The target is a helix-turn-helix transcriptional regulator from Hyphomicrobiales bacteria. The site in question is largely helical, mixing aromatic and aliphatic side chains with charged ones.

Target sequence: MYSHPQQGVPADEVLRLRQAAGAYIRKYREALGLSQRALAKEIGIEHYTFVSQIESGRGRVPPAQMVDWARALQIPQRTFAIQMMRFYDPLTFNMIFTEESAQLFADDRDQGDRSKVSDLEARLAKLESLVANR

Starting nanobody: QVQLQESGGGLVQAGGSLRLSCAVSGSILGSSIMDWYRQAPGKQRELVASLEFLGATVYADSVKGRFTITRDNAKNTVYLQMNSLKPEDTAVYYCHAESIGFGGSYVVDDYWGQGTQVTVSS

A model of the two together, with the target as the first chain:
């Protein structure tokens, strides 16, 4: 069973986005060679059928579990959160990310050194990009 | 429309290196997740490496530390550098793009190249 459709998004689009989120998760689980049961164990979920439900689009990753799922899938927290927003909250995603802003973030992170300046510069770049989109 | 063209495959001895290239036609590179998949005969297609549109990289456990995915936006090209190659890396390698709709599009489309053969001899 999955949550109520996101307000302002057609119900069939909500289903397709949930299935796409599930496919995204399955893609990275399989790359790690993890069964659904193994992933559930890594996250700390008692019932692995919850992983099966999410991967098939019949549920969504709860916000409270996002950090655990990202860790278990070995995906950086920010990347995972943004991708889950894209699938679960597409209207909010589209307010924050345009094609131009997504390109700028990708360029900054693709080849960059993530040393001592990374936190501040990443935050400043995001804020400057969001202001520029106004 | 969008076309992906792989190159750089070939025959190489175990322990050697190859660099695969994926030339992308169209303006999707910055708004797509770019992937390399591979498929050996009789096996399922498997993810090798993924470059998220925000620059994060993800690798299959079987290739971590040996393979590197990168992008050159000026050349509209994605690369897979493959080092310390093993016979089990022998496969057809496919470039793949998952296009992300911005501005209200919720269609998730994917694009595949035709593949390039990599053969690693012992």
């Amino acid at each position: 069973m999955y949550s109520h459709p996101q307000q302002g998004v057609p119900a069939d689009e909500v289903l397709r986005l949930r299935q796409a989120a599930g496919a995204y998760i399955r893609k990275y689980r399989e790359a790690l060679g993890l069964s659904q049961r193994a992933l559930a164990k890594e996250i700390g979920i008692e019932h692995y059928t919850f992983v099966s439900q999410i991967e098939s689009g019949r549920g969504r990753v709860p916000p409270a579990q996002m950090v655990d799922w990202a860790r278990a899938l070995q995906i950086p927290q920010r990347t995972f959160a943004i991708q889950m927003m894209r699938f679960y909250d597409p209207l909010t995603f589209n307010m924050i990310f345009t094609e131009e802003s997504a390109q700028l973030f990708a360029d900054d992170r693709d080849q960059g050194d993530r040393s001592k300046v990374s936190d501040l510069e990443a935050r400043l770049a995001k804020l400057e990009s969001l202001v520029a989109n106004r | 429309q969008v076309q992906l063209q792989e190159s750089g495959g070939g025959l190489v001895q175990a322990g050697g290196s190859l660099r695969l290239s994926c030339a992308v036609s169209g303006s999707i590179l910055g708004s797509s997740i770019m992937d390399w998949y591979r498929q050996a005969p009789g096996k399922q297609r498997e993810l090798v490496a993924s470059l998220e549109f925000l620059g994060a990289t993800v690798y299959a456990d079987s290739v971590k530390g040996r393979f590197t995915i990168t992008r050159d936006n000026a050349k509209n090209t994605v690369y897979l550098q493959m080092n310390s190659l093993k016979p089990e890396d022998t496969a057809v390698y496919y470039c793949h793009a998952e296009s992300i709709g911005f501005g209200g599009s919720y269609v998730v489309d994917d694009y595949w190249g035709q593949g390039t053969q990599v053969t690693v001899s012992s």

Numbering runs sequentially along each chain rather than by an antibody scheme. All structures and effects on binding are computed predictions, not measurements. Each design mutates the working design, the best so far, which is initially the starting nanobody.

The predicted effect of S31K+D35W, both in CDR1, is detrimental. Binder S31 rests against target E99, whereas lysine finds no steady partner. Tryptophan lies against target Y24, K27 and Y28 but gives up aspartate's salt bridge with K27. Either mutation could be responsible.

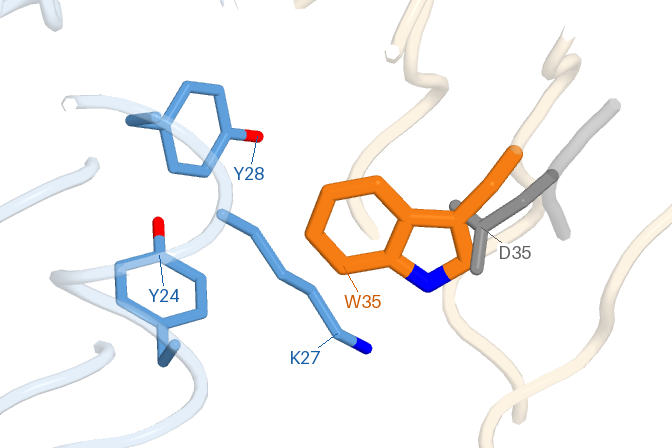
D35W beside target Y24, K27 and Y28, with the old side chain gray, the new one orange and target residues blue. Dashes in these pictures mark polar contacts in a single prediction; the text follows the consensus of the predictions, so the two can differ.

V58Y+F102Y+S105R+V107I presumably makes the binder far inferior to the working design. In CDR2, Y58 adds a hydrogen bond to the backbone of target Y28. In CDR3, Y102 keeps phenylalanine's neighbors, R105 grazes target N94, and I107 reaches target R16. These contacts do not explain the drop.

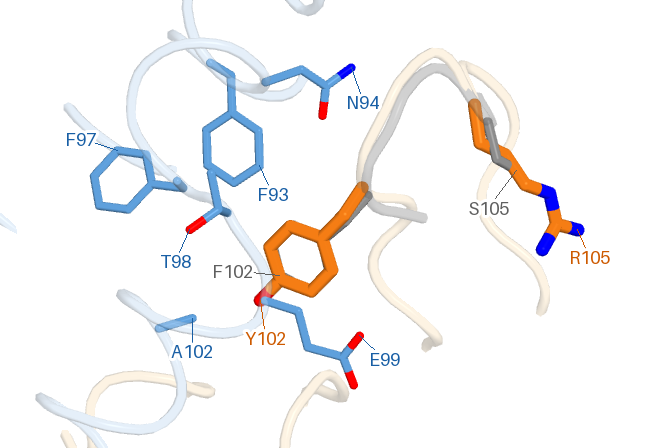
F102Y and S105R near target F93, N94, F97 and E99.

It would seem that I100F, in CDR3, leaves predicted affinity higher. Both side chains contact target R86 and F93, but a flat ring plausibly fits better against an arginine and another aromatic. Binder F53 also gains a backbone hydrogen bond to target T79. This becomes the working design.

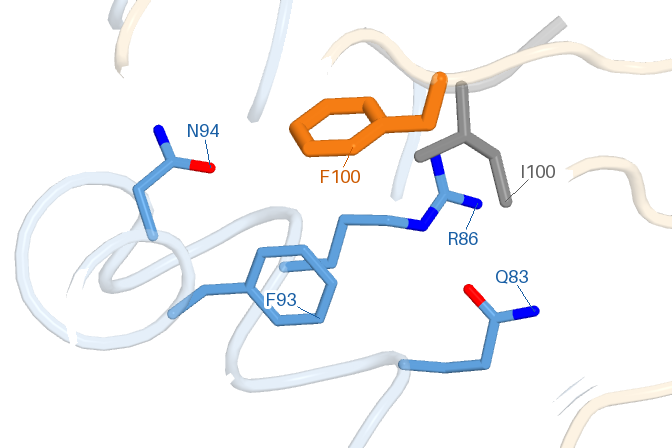
I100F beside target R86 and F93.

The S50D+F53I+L54H+G104L variant is predicted to engage the target far less strongly than the working design. It has no reliable pose, so its contacts are unknown. In CDR2, S50 had hydrogen-bonded to target K27 and Y28, while F53 and L54 covered target I82; added charge and polarity may suit this surface poorly. G104, in CDR3, had only brushed the target.

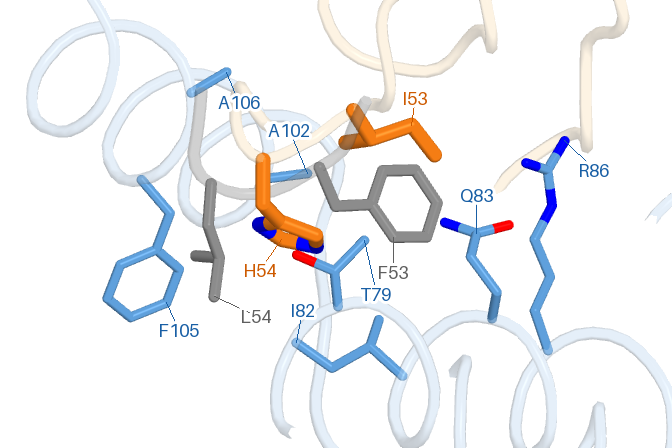
L54H and F53I near target T79, I82 and F105.

The modelled effect of D35Q+V58P is favorable. Glutamine forfeits the salt bridge to target K27, so that bridge is not indispensable. Proline sits against target Y28 as valine did and may help by stiffening CDR2, though neither mutation is tested alone. Both are carried forward.

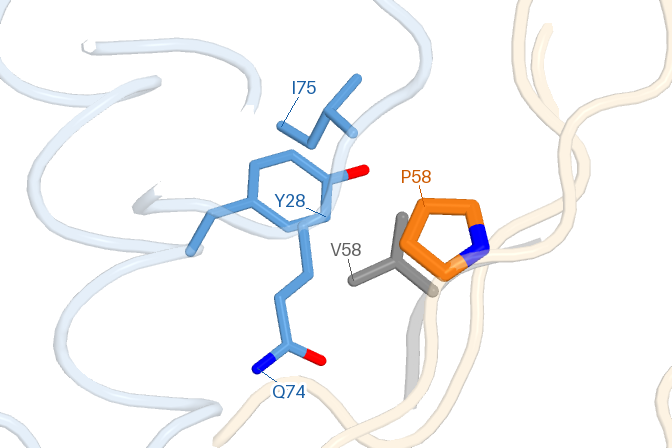
V58P beside target Y28, Q74 and I75.

In predicted binding, F53V+G55R+P58T+V107I is on par with the working design, which stays unchanged. V53 retains the backbone bond to target T79 and contact with I82. R55 reaches target A106 and D107 where glycine had no partner, while T58 and I107 repeat their predecessors' contacts. Position 53 apparently accepts a smaller hydrophobic residue in this company.

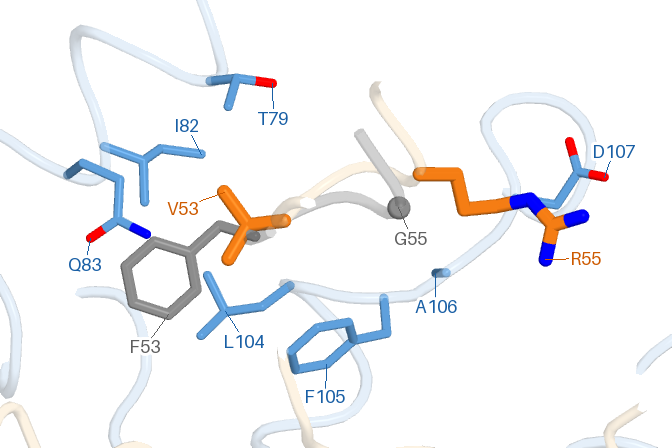
F53V and G55R near target T79, I82, F105 and D107.

E52M+E98Y+S105G+Y106Q leaves expected affinity far lower, and the pose changes. Methionine cannot reproduce the hydrogen bonds from CDR2's E52 to target Y24, Y28 and Q83. In CDR3, Y98 meets target K27, G105 has no steady contact, and Q106 loses tyrosine's hold around target E13 and P90. Losing the glutamate's polar network is a plausible cause, but it is not isolated.

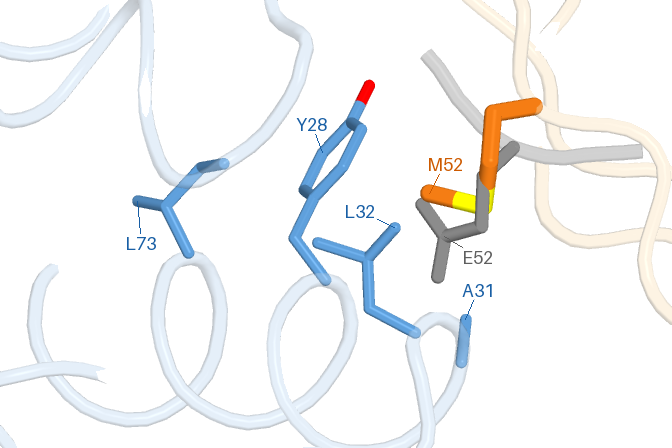
E52M near target Y28, A31 and L32, with the old binder laid onto the new pose.

The F53L+Y59N+F102Q+S105T variant is modelled as binding about as strongly as the working design, and is set aside. L53 still covers target I82, and CDR2's position 59 still only skims target L32. Q102 loses contact with target E99, while T105 gains hydrogen bonds to N94. Gains and losses may cancel.

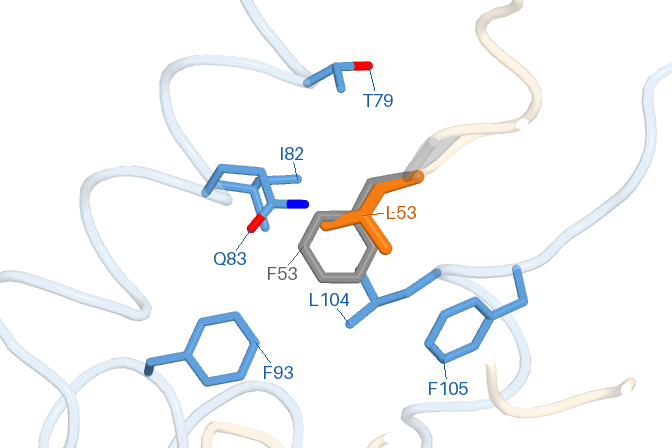
F53L among target T79, I82, L104 and F105.

The predicted effect of G30R+I33V, in CDR1, is neutral, and neither mutation is kept. Arginine extends glycine's faint contact with target Q103 to A102 and A106, while valine, like isoleucine, just brushes Q83. Such glancing contacts probably contribute little.

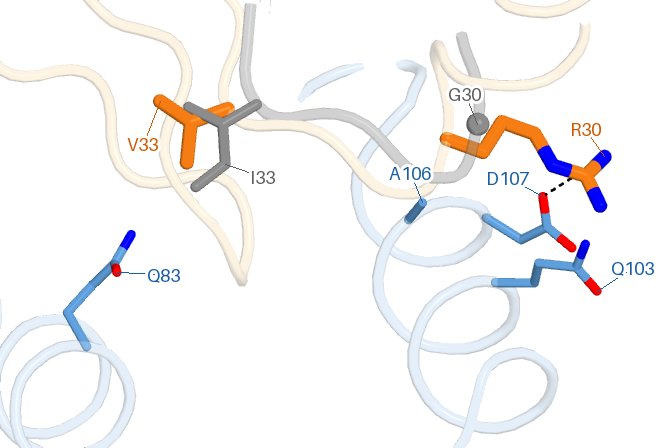
G30R and I33V near target Q83, Q103 and A106.

Q35D+F53P+F100L+V107E presumably makes the binder much worse than the working design. No dependable pose emerges. Proline lacks an amide hydrogen and could disturb the backbone bond from position 53 to target T79, while leucine removes the ring beside target R86 and F93. Positions 35 and 107 had made only light contacts.

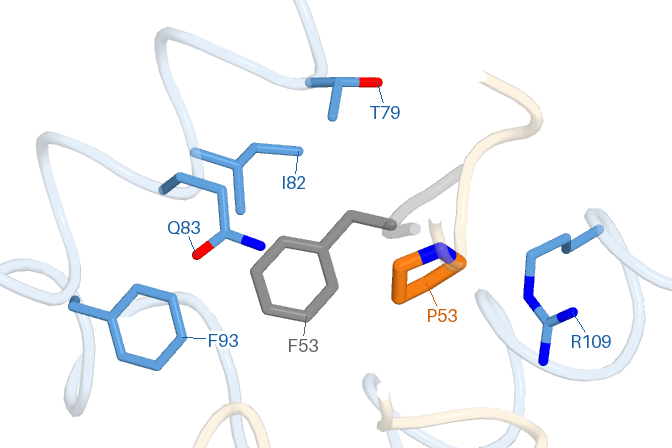
F53P near target T79, I82 and F93.

Y106K appears to leave computed affinity about where it was, and tyrosine is retained. The pose shifts, and lysine only grazes target E13, where tyrosine hydrogen-bonded to it and lay against L17, P90 and F93. A long list of contacts evidently need not make a residue essential.

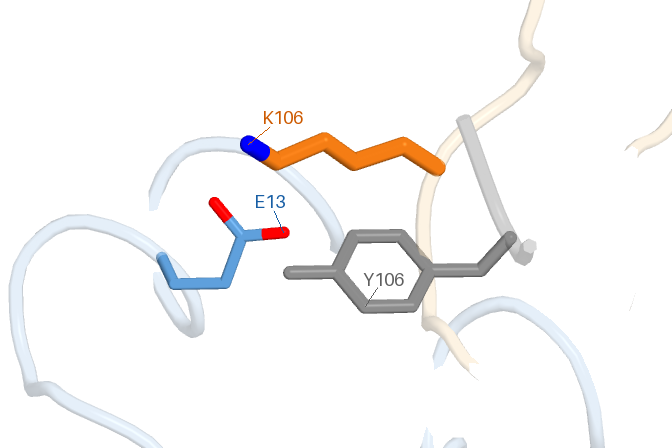
Y106K near target E13, with the old binder laid onto the new pose.

The S50I+A56V+E98Y+Y106K variant is predicted to bind far more weakly than the working design. Its pose is uncertain. Since Y106K alone is tolerated, suspicion falls on the others or the combination. Isoleucine removes the hydroxyl that bonded to target Y28, valine may crowd CDR2 against target P76 and T79, and tyrosine replaces an acid near target R86.

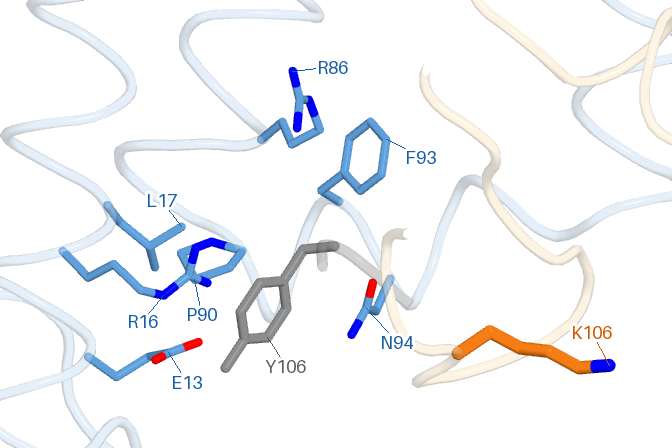
Y106K near target E13, L17 and P90, with the variant laid onto the earlier design's pose.

The computed effect of G30R+S31T+Q35D+E98D is favorable. In a shifted pose, R30 settles against target Q103 and A106, and T31 lightly touches E99. D35 restores the salt bridge to target K27, and D98 forms one with R86, which glutamate had been only skimming. Charge pairing is an attractive explanation, though the credit cannot be divided. All four enter the working design.

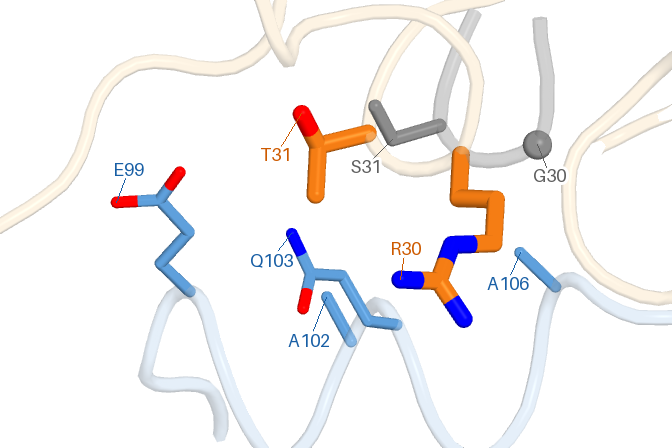
G30R and S31T near target E99, A102, Q103 and A106.

L54W presumably makes the binder far inferior to the working design. Leucine nestles against target F105, L120 and L124. Tryptophan keeps F105 but trades the two leucines for I82, F93, F97 and A102, while framework L47 loses target Y28 and A31. The bulky ring probably forces a poorer overall fit.

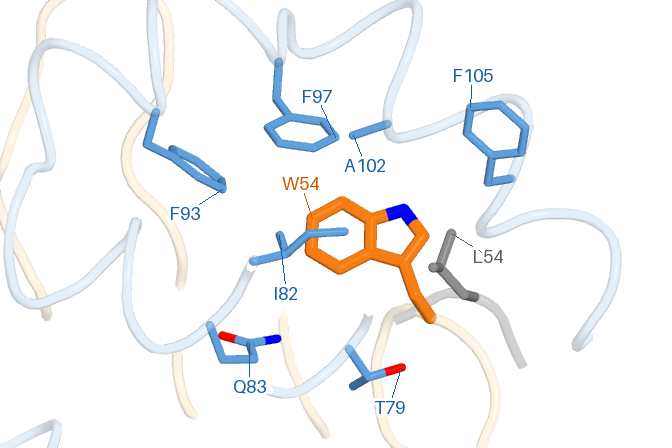
L54W among target I82, F93, F97 and F105.

It would seem that S50F+L54V leaves predicted affinity much lower. F50 lies against target K27 and Y28 without serine's hydrogen bond, and the shorter V54 no longer reaches target L120 or L124. Binder L47 again loses Y28 and A31. Either mutation could be the cause.

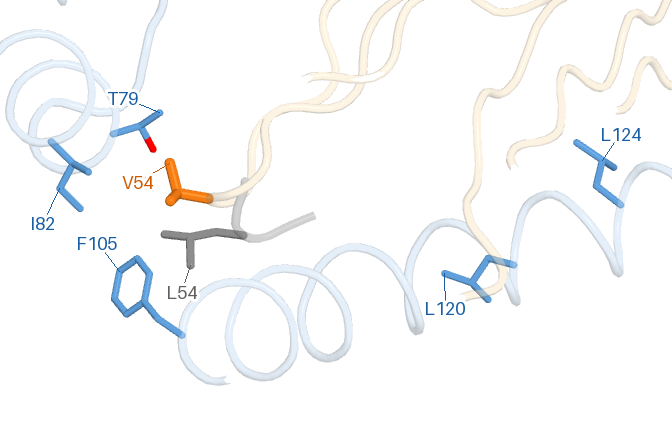
L54V with target T79, F105, L120 and L124.

The E52D+F100L variant is expected to engage the target far less strongly than the working design. The pose shifts, and aspartate loses the hydrogen bonds to target Y24, Y28 and Q83, suggesting that reach matters as well as charge. L100 keeps target R86 but trades F93 for L17 and F87.

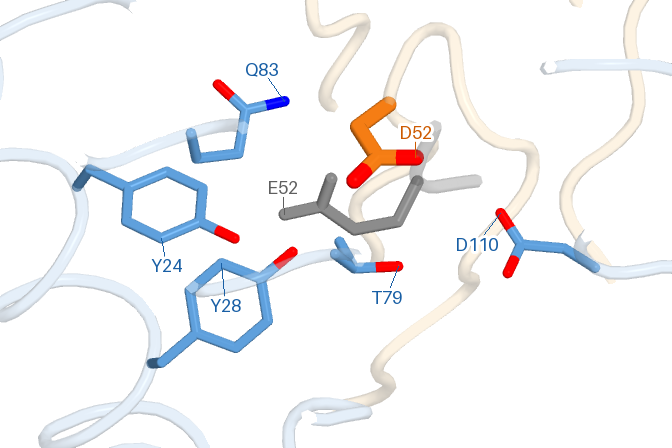
E52D near target Y24, Y28, T79 and Q83.

The best design overall is therefore the start plus G30R+S31T+V58P+E98D+I100F, with D35 restored. It is predicted to bind far better than the start, through a confidently modelled interface.

Final sequence: QVQLQESGGGLVQAGGSLRLSCAVSGSILRTSIMDWYRQAPGKQRELVASLEFLGATPYADSVKGRFTITRDNAKNTVYLQMNSLKPEDTAVYYCHADSFGFGGSYVVDDYWGQGTQVTVSS

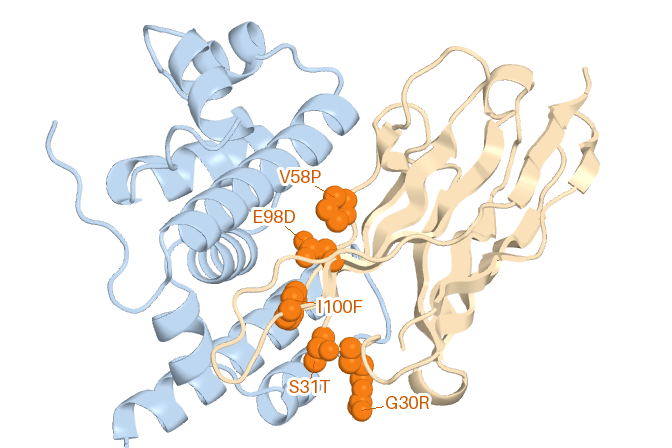
The final complex, with the target pale blue, the binder pale orange and side chains that differ from the start as orange spheres.

For this target, the predictions favor a polar core with hydrophobic packing around it. Binder E52 reaches target Y24, Y28 and Q83, and the small S50 hydrogen-bonds to Y28; every design replacing either fares far worse, although always alongside other mutations. Aspartates at binder 35 and 98 pair with target K27 and R86, while framework L47 and CDR2's P58 rest against target Y28.

The clearest preferences, each from a single mutation, are phenylalanine over isoleucine at binder 100, against target R86 and F93, and leucine over tryptophan at 54, against target F105, L120 and L124. Binder 53 appears to suit several hydrophobic side chains beside target I82, and 102 and 106 can tolerate change despite their broad contacts. The predictions argue against bulk at 50 and 54, proline at 53, and shortening the glutamate at 52 or removing its charge.